Designing a nanobody against an archaeal ferredoxin

The target was a ferredoxin from Archaea, a member of the family of small iron–sulfur proteins that carry electrons.

Target sequence, possibly one domain of the full protein: MASISLGGKKVEVKDGSSIISACEELGIPFSCKDGVCGTCLIKVIKGEDNLSEPNDKEEAFGLSGKKERLACQCKIKKGEVEIESGY

Starting nanobody (VHH): QVQLVESGGGVVQPGRSLRLSCAASGSLDSTLLLGWYRQAPGKQRELVASIRMAGGKLNYADSVKGRFTISRDNSKNTMYLQMNSLKPEDTAVYYCYALYDISSNPEKKELEDYWGQGTQVTVSS

Predicted complex (target, then binder):
């Protein structure tokens, strides 16, 4: 089992799974969920290599690197990831 | 609570310009993200232009760079999209978008997003 944490709250996620539901539980806002609107922007504090690679939708939103992601576009490969709201 | 109302859409010939306006009922000073999005028939909604308030970061879709300009006037609580050199592929419903911090507590953010109802832009000869 992998996990996502924000502000000391931790949610378990099955390895290889989408992080949408866990991020919603942690208070990350979602609207479109298909990588367009940017509502689900997160900052990755630790564990950025445990998330799936950045994709073309994230690039189109103007993101680069692994520290700013669209949560709706991420899967967690394994391990622990710590995040903040991107806003 | 916040309402966004687009205006300025219409039917124009290729090569012409339009300016879209998005009037907000809430102060733009409380926004974290402002944007214009569009959706053509049978296609997914796509980003056109956005402003991330932290650092004033602008982003444009590759298909509109150099032709479109996003801006805002906080004294009027209005965001704009200047669309120059319009092409038939720009035909879409254009939506304004705003992400607000609605918290009264300065230590905690309470994020809420709002979409306008859309304004049609049609570019055809």

The site consisted mostly of loops, including target P29, S31, the stretch from V36 to T39 and the terminal Y87. Helical A60 and F61 and strand residues L41 and E68 also formed part of it. Numbering is sequential along each chain and follows no antibody scheme. All structures and effects on binding were computed, and none was measured. Each trial was made from the best design so far, the incumbent, and compared with it.

1. Y100V, in CDR3, ranked about the same as the starting design and was not kept. Neither tyrosine nor valine touched the target consistently, which probably explains why the ring was dispensable despite some shifted contacts elsewhere.

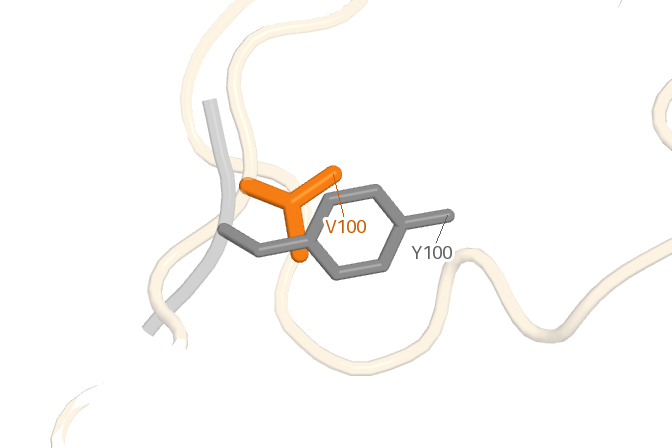
Y100V is shown with the old side chain gray and the new one orange; target residues, blue in close-ups, are too distant to be drawn here. Here and below, any dashes link polar atoms that lie close in one sampled model; the discussion ignores those that don't recur across predictions.

2. R52K, in CDR2, decreased predicted affinity, so arginine stayed. Lysine preserved the contact with target L41 and the salt bridge to E68, and even reached Y87 and the G86 backbone. Elsewhere, however, binder N59 and W115 lost hydrogen bonds to target A60 and S31, suggesting that the same charge in a different shape disturbed the wider fit.

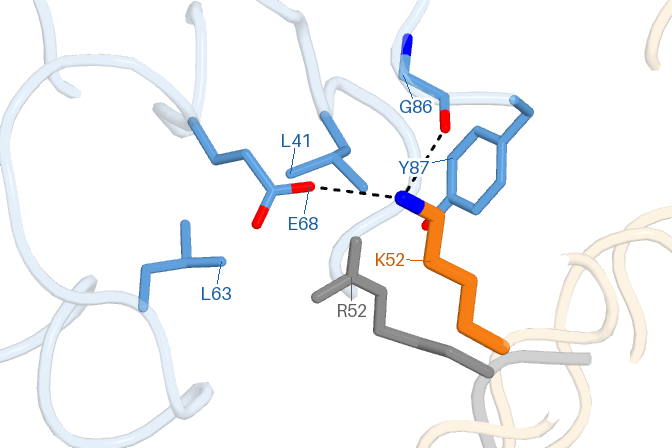
R52K is shown with target L41, L63, E68, G86 and Y87.

3. L99T, in CDR3, underperformed in silico and was dropped. Leucine had rested against target Y87, whereas the variant could not be placed reliably on the target. A smaller, more polar side chain plausibly made a poorer partner for that ring.

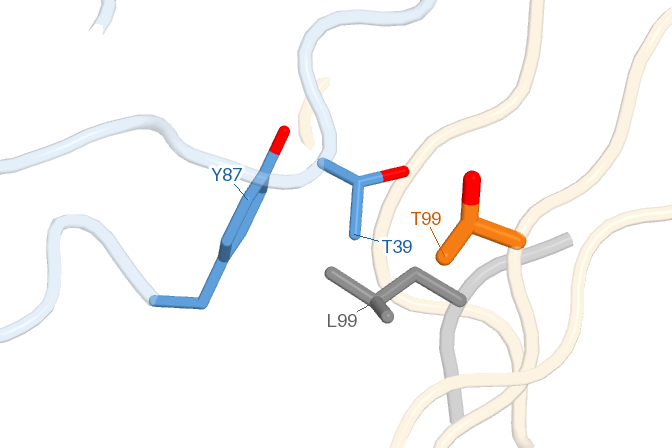
L99T is shown beside target T39 and Y87.

4. K108Y, in CDR3, was predicted to be tolerated, without a gain, and the incumbent stood. Neither residue made a lasting contact with the target, so the added ring apparently had nothing to work against.

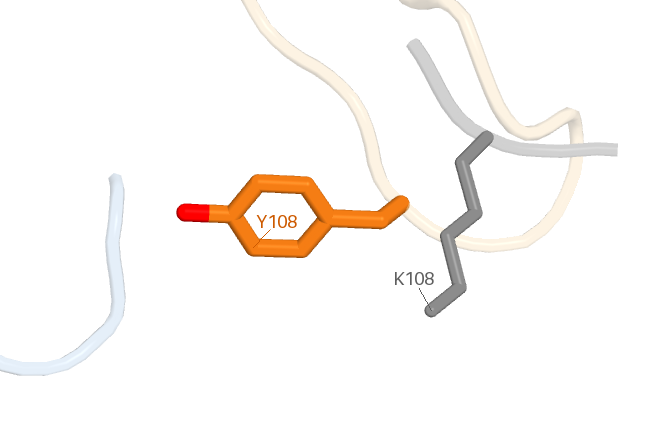
K108Y is shown with no target residue near enough to draw.

5. R52S+Y97R ranked far worse and was discarded. In the incumbent, binder R52 paired with target E68, and Y97 in CDR3 hydrogen-bonded to target T39. The variant had no dependable binding geometry. Removing the salt bridge or putting a charge in place of the ring could each have been costly, but the trial did not separate them.

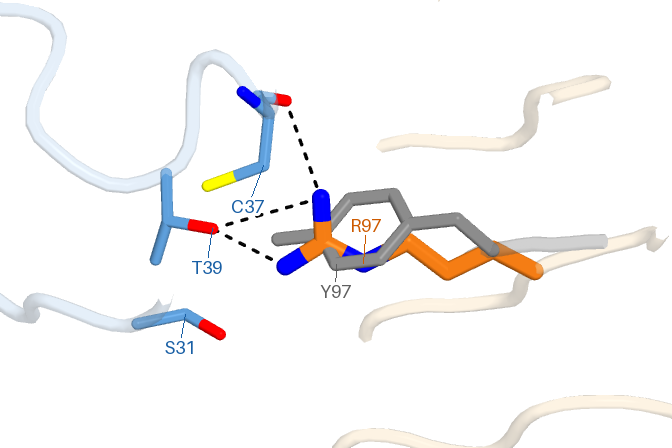
Y97R is shown with target S31, C37 and T39.

6. L33F, in CDR1, increased predicted affinity and became the incumbent. Leucine had touched target F61 and Y87, while phenylalanine in this model engaged only F61. Binder Y97 gained contact with target C37, and the hydrogen bond from framework Y37 moved from the target's C37 backbone to that of V36. Aromatic packing against F61 may have outweighed the losses, which included the bond from binder W115 to target S31.

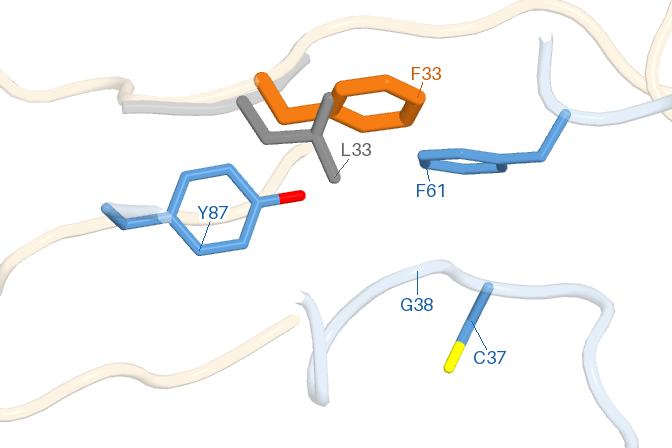
L33F is shown among target C37, G38, F61 and Y87.

7. K109L, in CDR3, left predicted affinity essentially unchanged and was not adopted. Lysine had lain against target Y87 and hydrogen-bonded to its backbone, while leucine only grazed G27 and S85. The lysine's contacts thus seemed to be worth little on balance.

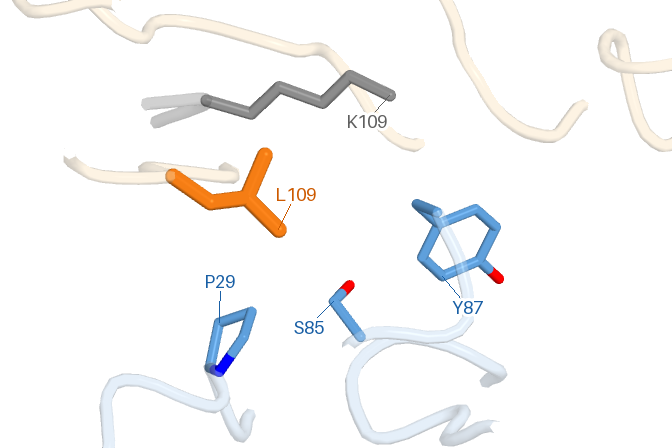
K109L is shown with target P29, S85 and Y87.

8. L32T+K57H ranked worse and was set aside. In CDR1, threonine still met target Y87, as leucine had. In CDR2, histidine lost the lysine's marginal contacts with target G62 and E68. Either reduced hydrophobic cover for Y87 or the loss of positive charge near E68 could have been responsible.

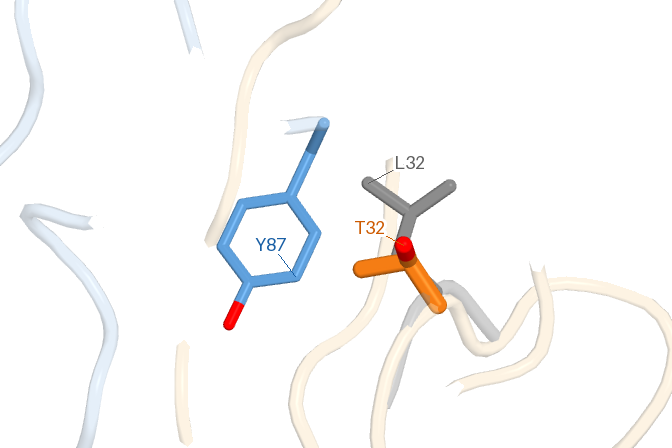
L32T is shown next to target Y87.

9. L99I+L111F, both in CDR3, outperformed the incumbent in silico, and both replacements were carried forward. The partners stayed the same: target T39 and Y87 for position 99, and P29 and Y87 for position 111. Binder D113 regained contact with T39, while binder N59 and Y97 lost hydrogen bonds. Better filling of the space around Y87 is a reasonable inference, though neither replacement can take the credit alone.

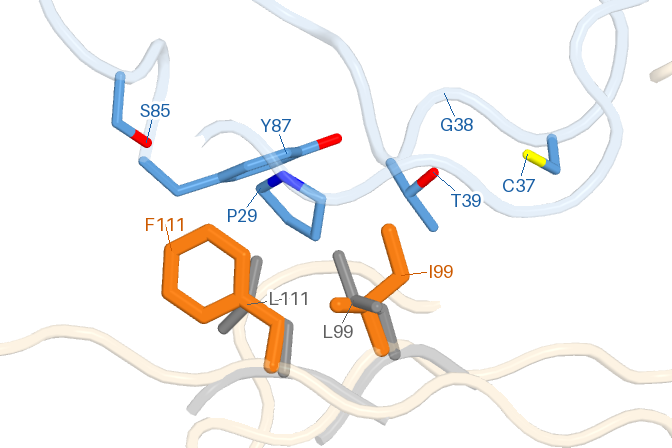
L99I+L111F is shown with target P29, C37, G38, T39, S85 and Y87.

10. F33W was predicted to be severely damaging, and phenylalanine remained. In this incumbent, binder F33 touched both target F61 and Y87, and tryptophan did too, so the contacts did not explain the drop. Since phenylalanine had improved on leucine, the space may have suited a single ring but not a fused pair.

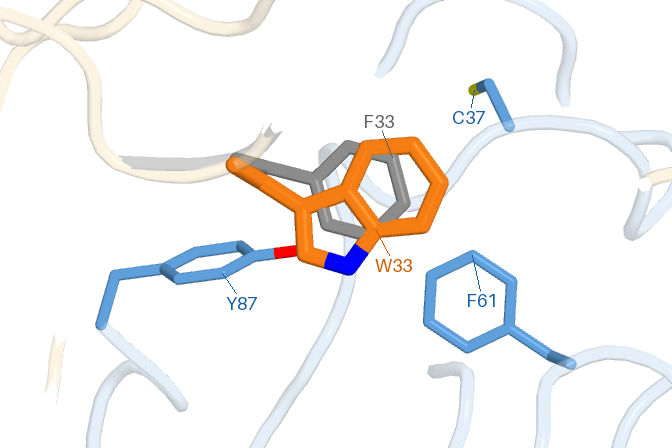
F33W is shown with target C37, F61 and Y87.

11. With Y97V, predicted affinity decreased sharply, and the incumbent held. Tyrosine had leaned on target C37 and hydrogen-bonded to its backbone, whereas valine made no persistent contact. Binder I99 and K109 also lost interactions with target Y87, so the long aromatic side chain may have helped to seat the rest of CDR3.

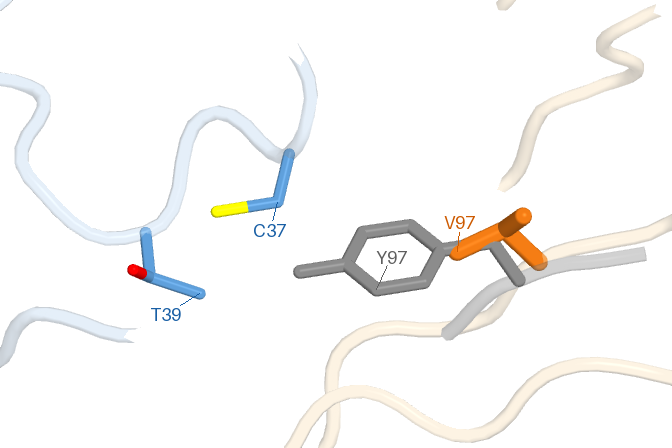
Y97V is shown beside target C37 and T39.

12. L32W ranked far worse and was rejected. Tryptophan kept the leucine's contact with target Y87, but binder F111 lost its own, and a regained hydrogen bond from binder N59 to the target F61 backbone did not compensate. The bulky indole may have upset the packing shared around Y87.

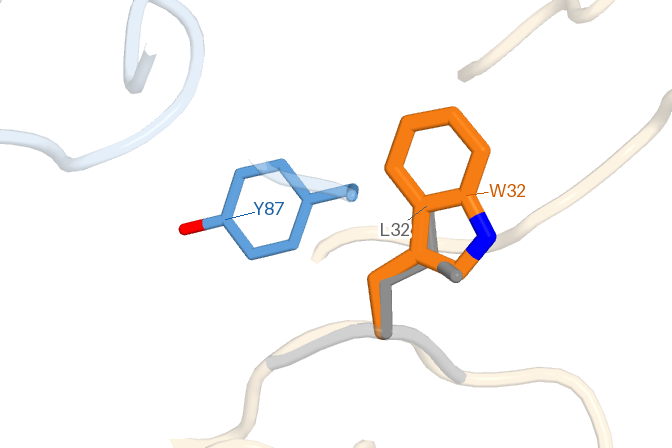
L32W is shown with target Y87.

13. K109L, tried again on the current incumbent, was expected to enhance affinity and was kept. It traded the hydrogen bond to the target Y87 backbone for nonpolar contact with P29. The same replacement had been neutral in trial 7, before L99I+L111F, so that pair probably created a setting in which leucine could settle against the proline.

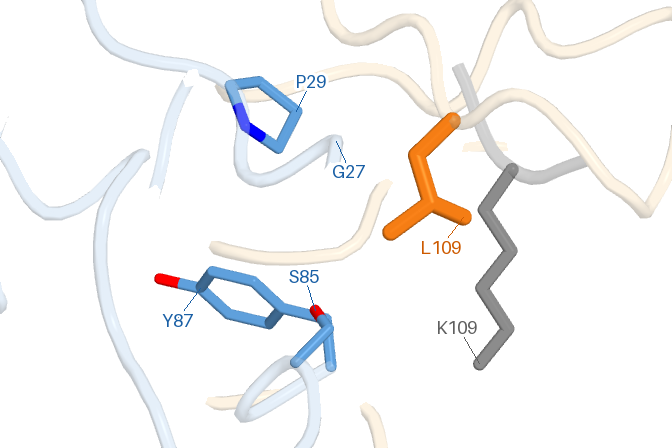
K109L is shown with target G27, P29, S85 and Y87.

14. K57R ranked level with the incumbent, which retained lysine. Both side chains formed a salt bridge with target E68, so either positive group appeared to serve. A restored hydrogen bond from binder Y97 to the target C37 backbone brought no evident benefit.

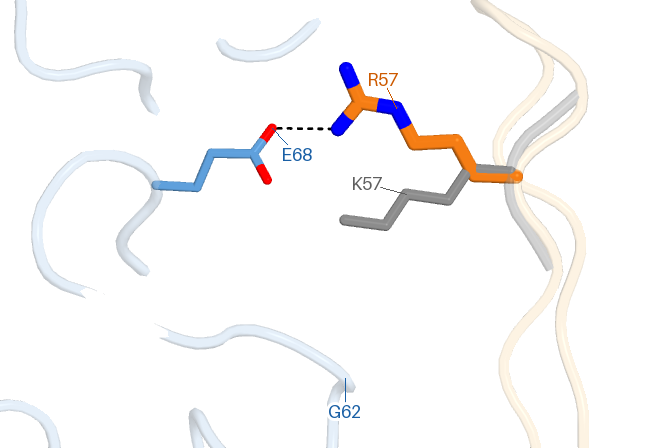
K57R is shown near target G62 and E68.

15. L32F+I99S was expected to reduce affinity greatly and was not retained. Binder L32 had contacted target Y87, and I99 had fitted against G38, T39 and Y87, but the variant's position on the target was uncertain. The result echoed the small polar replacement in trial 3, although extra bulk at position 32 could also have contributed.

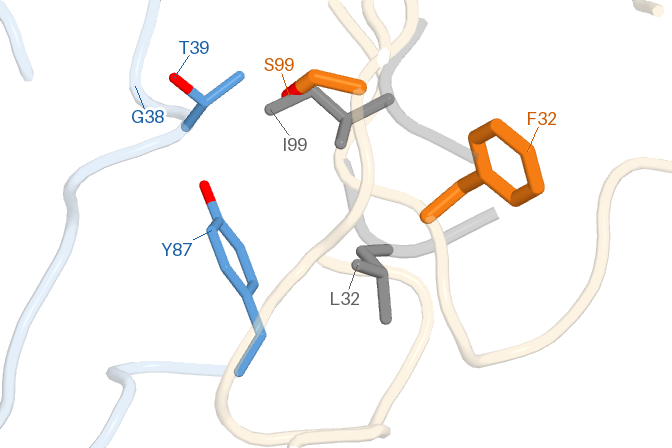
L32F+I99S is shown laid onto the earlier design's pose, with target G38, T39 and Y87.

16. L32W, repeated with L109 in place, again underperformed by a wide margin in silico and was dropped. Tryptophan touched target Y87 as leucine had, while binder F111 exchanged Y87 for S31 and T39, and binder L109 lost P29. This strengthened the inference that a large ring in this part of CDR1 displaced useful CDR3 packing.

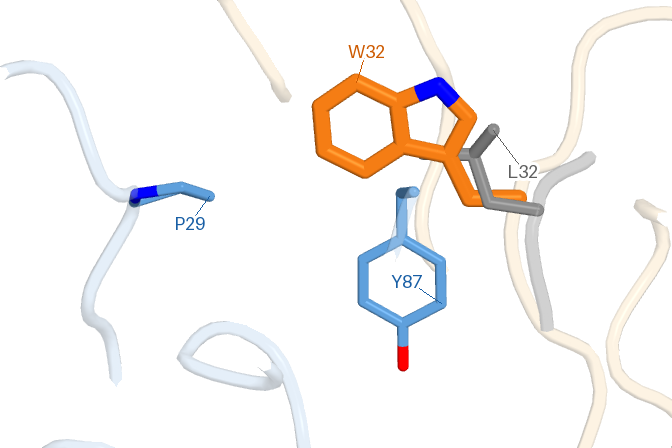
L32W is shown with target P29 and Y87.

The best design overall came from trial 13 and carried L33F+L99I+K109L+L111F. It ranked far better than the start, and its interface was predicted with confidence.

Final sequence: QVQLVESGGGVVQPGRSLRLSCAASGSLDSTLFLGWYRQAPGKQRELVASIRMAGGKLNYADSVKGRFTISRDNSKNTMYLQMNSLKPEDTAVYYCYAIYDISSNPEKLEFEDYWGQGTQVTVSS

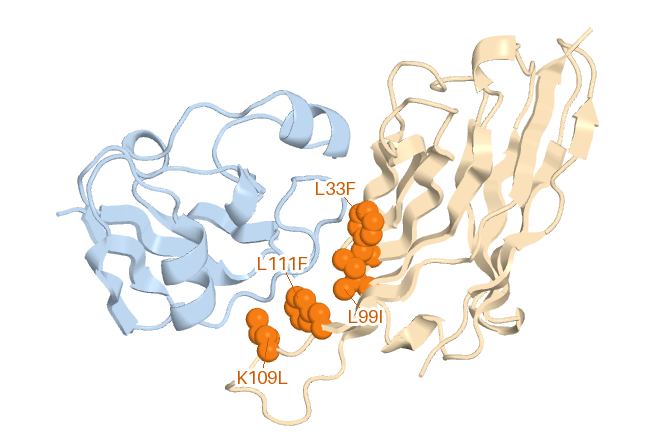
The whole final complex is shown with the target pale blue, the binder pale orange and the side chains that differ from the start as orange spheres.

The predictions favored a closely fitted hydrophobic cluster around target Y87, F61 and P29. On the binder, that meant leucine at 32, phenylalanine at 33, and isoleucine at 99 together with phenylalanine at 111. Leucine at 109 helped only once that pair was present. Along the neighboring target loop, the predictions favored tyrosine at binder 97, which was long enough to reach C37. At target E68, they preferred arginine to lysine at binder 52 and accepted either at 57. Binder Y37, L47 and D113 completed the modelled interface against target V36, F61 and S31, respectively, but were never varied.

The replacements to avoid were tryptophan at 32 or 33, a short side chain such as valine at 97, and small polar residues at 99. Those tried at 100 and 108, which made no stable contact, offered nothing. Overall, the predictions rewarded nonpolar side chains sized to share the surface around Y87, with positive charge kept beside E68.